# Shaping a minibinder for the UPF0102 protein EYQ41_08025

A tryptophan marks this binding site, sitting on a strand beside a helix lined with leucines, tyrosines and other hydrophobic residues, with arginines toward one end. The target is the UPF0102 protein EYQ41_08025 from Micavibrio sp., and the binder is a pair of helices, 66 residues in all.

Target sequence: MGGRGAKTKAYRLGLYAEILAALYLMLRGYRIIAWRYKTKIGEDDLIARRRQSLVFVEVKARQELSTALESVTAQMRKRITAAANSFLIKHPQYQNSEMRFDVVAVALPFSVQHLDNAWFSTT

Starting binder: NIQELKENFKAFLKQPQKKIEEEAEEADDPEEAREMLEEFEEAIEEISKLFEKIVKALEAAEEAAQ

In silico complex, binder last:
Amino acid sequence: MGGRGAKTKAYRLGLYAEILAALYLMLRGYRIIAWRYKTKIGEDDLIARRRQSLVFVEVKARQELSTALESVTAQMRKRITAAANSFLIKHPQYQNSEMRFDVVAVALPFSVQHLDNAWFSTT
Amino acid sequence: NIQELKENFKAFLKQPQKKIEEEAEEADDPEEAREMLEEFEEAIEEISKLFEKIVKALEAAEEAAQ
Repeated sequence: MGGRGAKTKAYRLGLYAEILAALYLMLRGYRIIAWRYKTKIGEDDLIARRRQSLVFVEVKARQELSTALESVTAQMRKRITAAANSFLIKHPQYQNSEMRFDVVAVALPFSVQHLDNAWFSTT
Repeated sequence: NIQELKENFKAFLKQPQKKIEEEAEEADDPEEAREMLEEFEEAIEEISKLFEKIVKALEAAEEAAQ
């Protein structure tokens, strides 16, 4: 990664991807509960709900799901899961929800690929 | 429901819009701040055009089903 300019460009691409992923999810009947939920020990890109499912979605600017899934490392899954557990503690209305961890791969201009149950929580 | 979709998407966009405005205010360089806002506006314009096409198609399908 280069200097500040490169970080800004990567940030913008991530922002575009997250907005398009959110739109995709809304079209599939999800309601977006939170965007960029951050805690001291982890973060979630999108938190969405449909029926009894509470879904923590990692959004990657990649052309294919396989590449996007590979980029979500074990350490990243640990941080995503930690933030998800923190969210449930602070929002008890969702504690009976079925937790799910998904990946969405976004490529310019409007390619969206979605993988349900990309991994399962071990905690 | 199409109206709920429109409201939810517009409400969602307020969060990234507020965030990018905050980031632009924190930028030390006015040129950087301008570029951040311009890039965001371009991205939102592209996605909004797509969204309007989708809404128009959904409204047409709903009308045809009546």

Each variant is built on the best design so far, called the template, and compared with it. Substitutions are always in the binder. All structures and outcomes here are computed, and only experiments could confirm the predicted effects on binding.

Variant 1. Tyrosine in place of Phe40 ranks worse than the starting design. Either ring rests against the target's Leu15, and the binder's Gln15 gains a hydrogen bond to the backbone of target Trp35. The added hydroxyl probably sits poorly in this hydrophobic spot, where it finds no target partner.

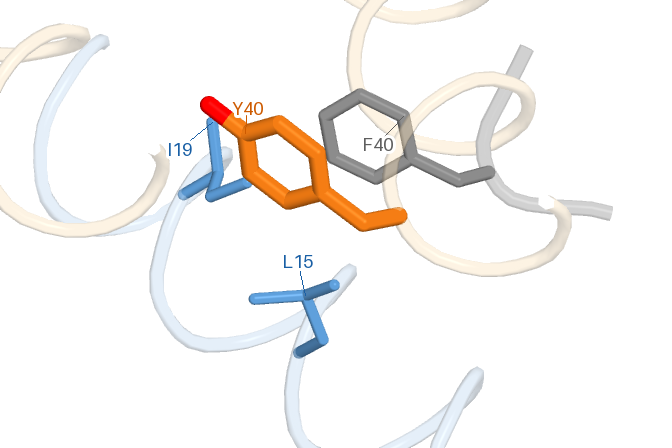
Tyrosine (orange) in place of Phe40 (gray), with the target's Leu15 and Ile19 in blue. These views use one predicted model apiece and draw its polar contacts as dashes; some don't hold up in repeat predictions, and the text doesn't count them.

Variant 2. With arginine in place of Gln15, the design ranks far worse. Glutamine lies against the target's Trp35, whereas arginine hydrogen-bonds to the backbone of target Ile33. That bond seems a poor trade for covering the tryptophan.

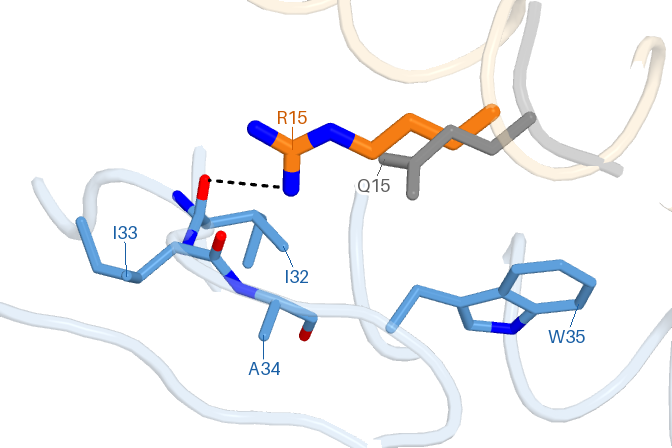
Arginine in place of Gln15, with target residues Ile32 through Trp35.

Variant 3. Tyrosine in place of Glu46 ranks worse. The glutamate only grazes the target's Tyr16 and Phe110, while tyrosine hydrogen-bonds to the backbone of target Pro109. The binder's Ala43 and Leu50 gain packing, but its Phe9, Phe12 and Ile47 each lose some, so the large ring may disturb the wider fit.

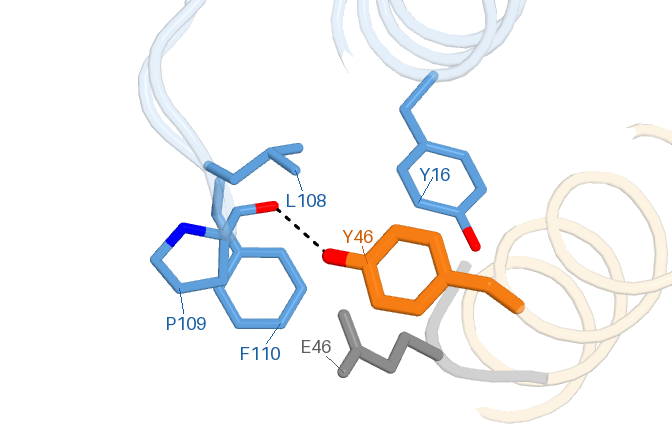
Tyrosine in place of Glu46, with the target's Tyr16, Pro109 and Phe110.

Variant 4. Glutamine in place of Asn8 ranks better and becomes the template. Asparagine hydrogen-bonds to the target's Arg31. Glutamine instead packs against target Met26 and Arg31 and bonds to the backbone of Ile32 on the target strand. Its extra methylene apparently supplies both reach and packing surface.

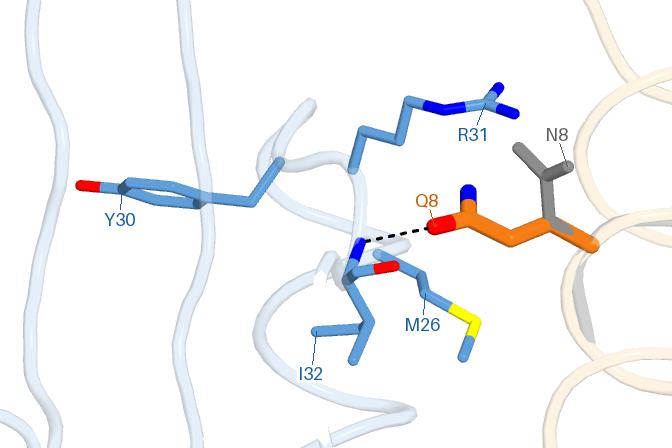
Glutamine in place of Asn8, with the target's Met26, Arg31 and Ile32.

Variant 5. Aspartate in place of Glu23, together with leucine in place of Asp29, ranks about the same, and neither is kept. Asp23 preserves the hydrogen bond to the target's Tyr11 and also leans on it. In the binder's loop, Leu29 gives up a faint contact with target Arg4. New contacts elsewhere bring no net benefit.

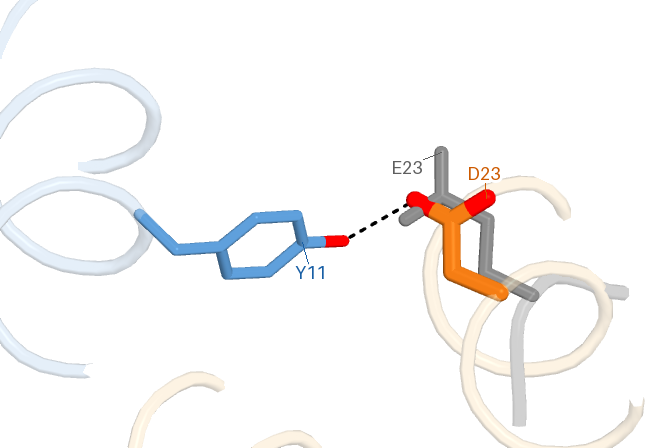
Aspartate in place of Glu23, with the target's Tyr11.

Variant 6. The design ranks much worse with threonine in place of Ile47. Both residues touch the target's Tyr16 and Ile19, but threonine is smaller and carries a hydroxyl, so it likely fills this hydrophobic patch less well. Nearby, target Ile19 loses the binder's Pro16 and gains its Phe9.

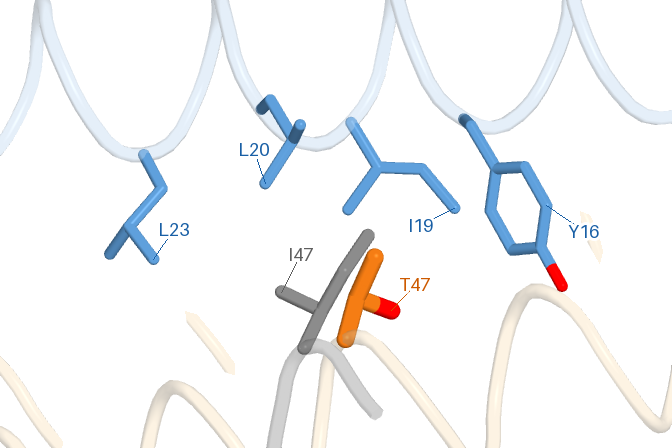
Threonine in place of Ile47, with the target's Tyr16, Ile19, Leu20 and Leu23.

Variant 7. Glutamine in place of Leu13 ranks far worse. Leucine sits against the target's Ile19, while glutamine makes no lasting target contact, and the binder's Pro16 also parts from that isoleucine. A polar amide is presumably a bad match for these oily surroundings.

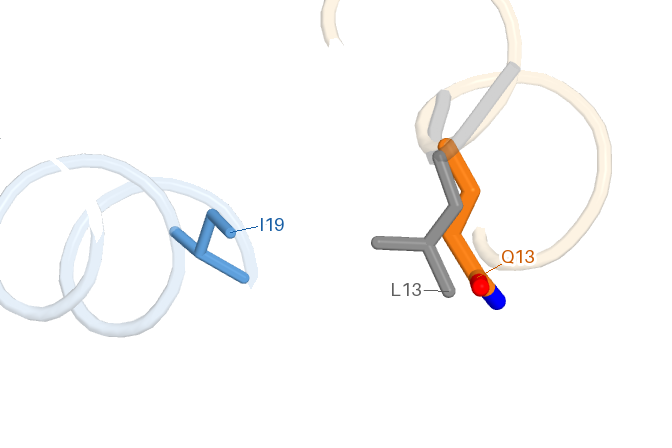
Glutamine in place of Leu13, with the target's Ile19.

Variant 8. Alanine in place of Glu39 ranks far better, giving a new template. Glutamate lies against the target's Thr8 and Arg12, alanine against its Tyr11 and Arg12. A small, helix-friendly residue may let the helices settle together more comfortably. The binder's Ile20 now meets target Trp35, and its Gln15 switches from packing on that tryptophan to bonding with its backbone. Binder Leu13 and Pro16 leave target Ile19, so those same losses probably do not fully explain variant 7.

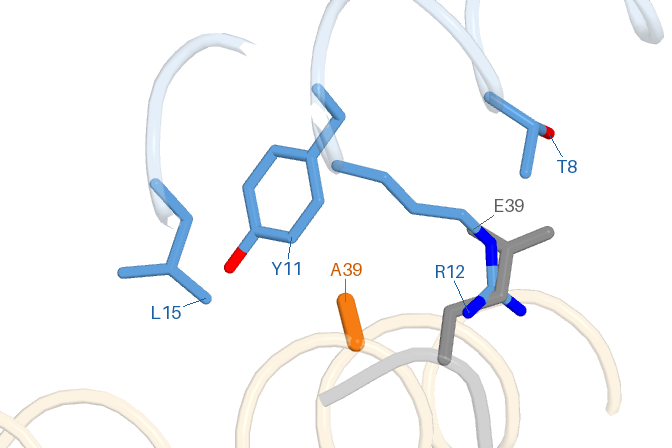
Alanine in place of Glu39, with the target's Thr8, Tyr11, Arg12 and Leu15.

Variant 9. With glutamine in place of Met36, the design ranks far worse. Both pack against the target's Tyr11, so the contacts do not explain the drop. One possibility is that methionine's nonpolar, sulfur-bearing chain suits an aromatic ring better than an amide does.

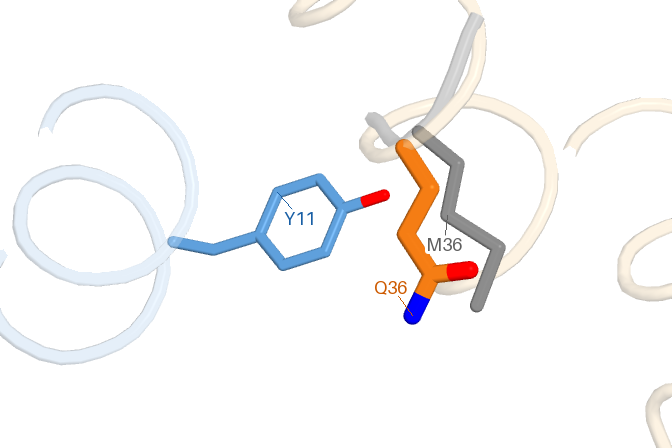
Glutamine in place of Met36, with the target's Tyr11.

Variant 10. Aspartate in place of Ala39 ranks much worse. The position keeps the target's Arg12 but loses its Tyr11, and the binder's Glu38 loses a salt bridge to that arginine. A carboxylate is costly to pull out of water, which may count against it in a close fit.

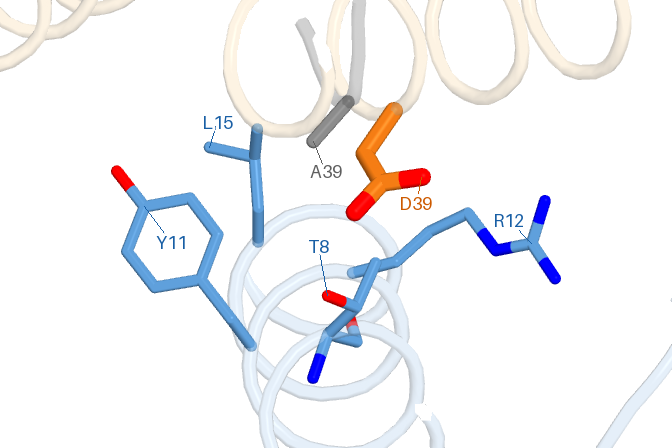
Aspartate in place of Ala39, with the target's Thr8, Tyr11, Arg12 and Leu15.

Variant 11. Aspartate in place of Ala39, now with arginine in place of Glu63, also ranks far worse. Position 63 stays clear of the target in either form. Asp39 forms a salt bridge with target Arg12 this time, but both it and the binder's Met36 lack their former contact with target Tyr11. Pairing the charges does not rescue the design.

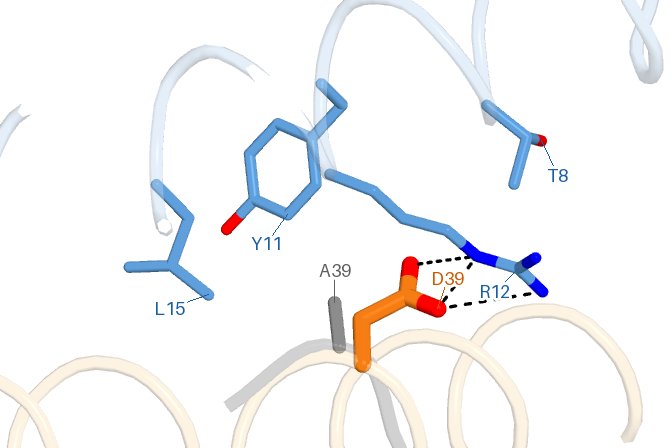
Aspartate in place of Ala39 in the double variant, with the target's Thr8, Tyr11, Arg12 and Leu15.

Variant 12. Valine in place of Ile20 ranks worse. Isoleucine spans the target's Leu15 and Trp35, while valine, a carbon shorter, reaches only the leucine. Bridging the target's helix and strand appears to need the longer side chain.

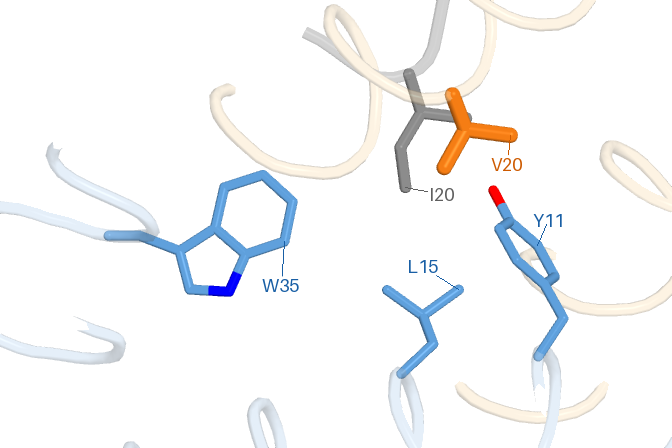
Valine in place of Ile20, with the target's Tyr11, Leu15 and Trp35.

Variant 13. Aspartate in place of Glu35 ranks level with the template, which stays as it is. Glutamate forms a salt bridge with the target's Arg4 and a hydrogen bond with its Thr8. Aspartate still touches the threonine but pairs with target Arg12, seemingly an even exchange.

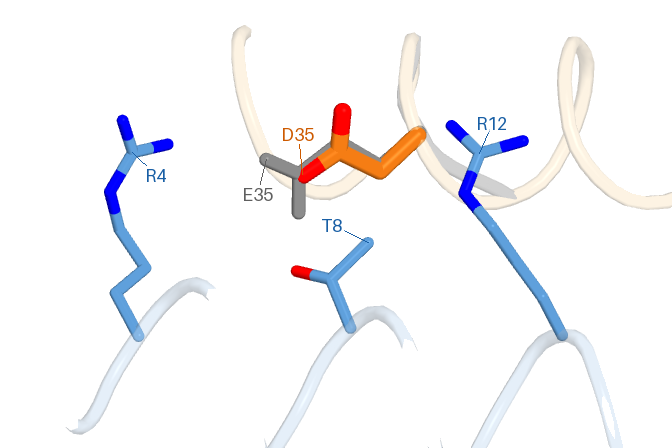
Aspartate in place of Glu35, with the target's Arg4, Thr8 and Arg12.

Variant 14. Alanine in place of Ile47 ranks far worse. In this template isoleucine covers the target's Tyr16, Ile19 and Leu20. Alanine reaches only target Ile19, which also loses the binder's Phe40. Taken with the threonine result, this suggests that the position needs hydrophobic bulk.

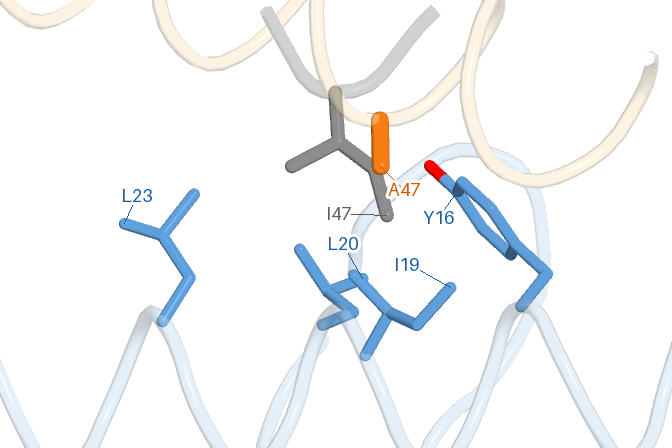
Alanine in place of Ile47, with the target's Tyr16, Ile19, Leu20 and Leu23.

Variant 15. Isoleucine in place of Glu42 leaves the ranking essentially unchanged and is not kept. A salt bridge to the target's Arg12 gives way to a glancing contact. The bridge apparently adds little, as is common when water competes for both charges.

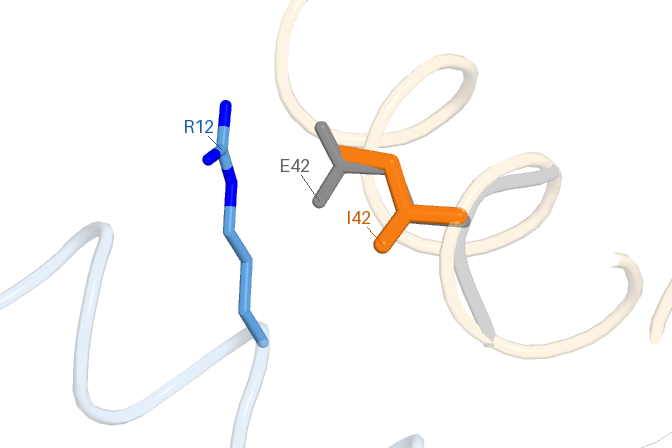
Isoleucine in place of Glu42, with the target's Arg12.

Variant 16. With glutamine in place of Glu31, the design ranks about the same, so the template stands. Glutamate only brushes the target's Arg4 and glutamine has no stable partner, suggesting there is little to lose here.

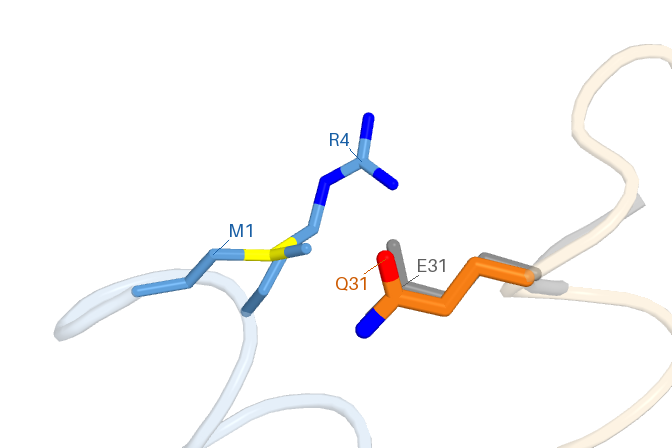
Glutamine in place of Glu31, with the target's Met1 and Arg4.

Variant 17. Glutamine in place of Ala39 ranks far worse. Like aspartate, it touches the target's Arg12 but not its Tyr11. The binder's Ile20 also leaves target Leu15 and Trp35 for that tyrosine. Since glutamine is neutral, size looks like the problem it shares with glutamate and aspartate.

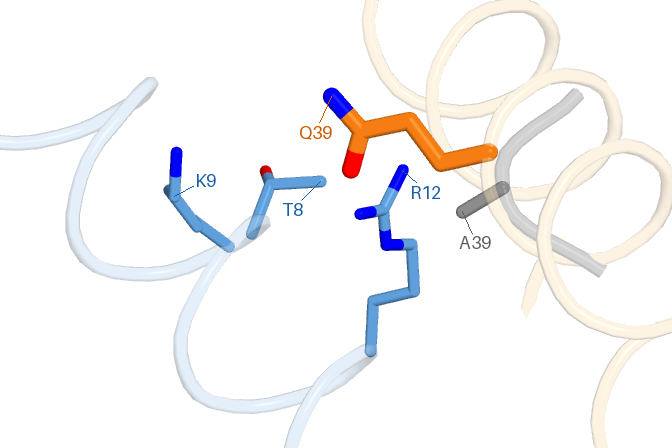
Glutamine in place of Ala39, with the old binder overlaid on the new pose beside the target's Thr8, Lys9 and Arg12.

Variant 18. Alanine in place of Pro16, combined with aspartate in place of Glu35, ranks better, and both are kept. Alanine rests on the target's Trp35 as proline does. Asp35 retains the salt bridge to target Arg4 but loses target Thr8, while the binder's Glu23 gains salt bridges to the target's Arg36 and Lys38. Aspartate alone is neutral in variant 13, so removing a proline from within a helix may be what helps, though alanine is never tested on its own.

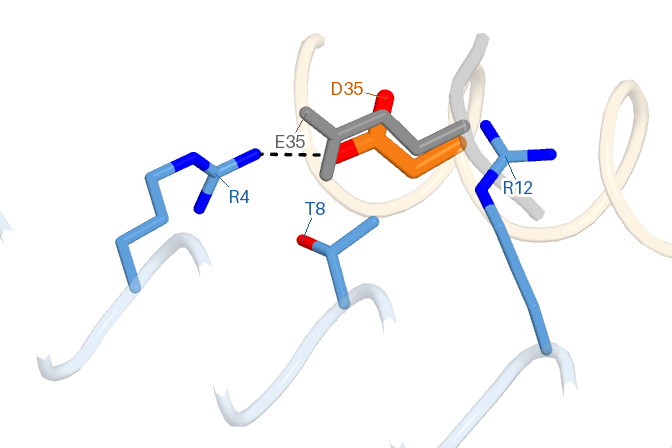
Aspartate in place of Glu35 in the double variant, with the target's Arg4, Thr8 and Arg12.

Variant 18 is the best design overall. It carries Gln8, Ala16, Asp35 and Ala39, ranks far better than the start, and has a confidently predicted interface.

Final binder: NIQELKEQFKAFLKQAQKKIEEEAEEADDPEEARDMLEAFEEAIEEISKLFEKIVKALEAAEEAAQ

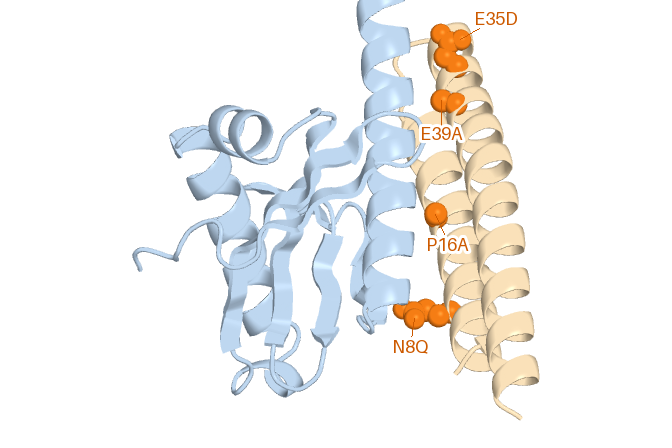
The final complex, with the target in pale blue, the binder in pale orange and the substituted side chains as orange spheres.

The predictions favor a broad hydrophobic face along the target's helix. On the binder's first helix, Leu5, Phe9 and Phe12 cover the region around target Met26, and Phe12 and Ile20 reach across to target Trp35. On the second, Met36, Phe40 and Ile47 follow the target from Tyr11 to Leu20, and the binder's Leu50, Phe51 and Ile54 extend the patch. Shortening binder position 20 or 47 is disfavored, as is adding polarity at 13, 36, 40 or 47.

The models also favor a small alanine at binder position 39, facing target Tyr11 and Arg12, over either acid or glutamine. They prefer glutamine at 8, long enough to reach the target strand's backbone, and alanine at 16 paired with aspartate at 35. The acids at binder positions 31, 35 and 42 tolerate the substitutions tried. Arginine at 15 and tyrosine at 46 are best avoided, since each gains a hydrogen bond but gives up existing packing and weakens predicted binding.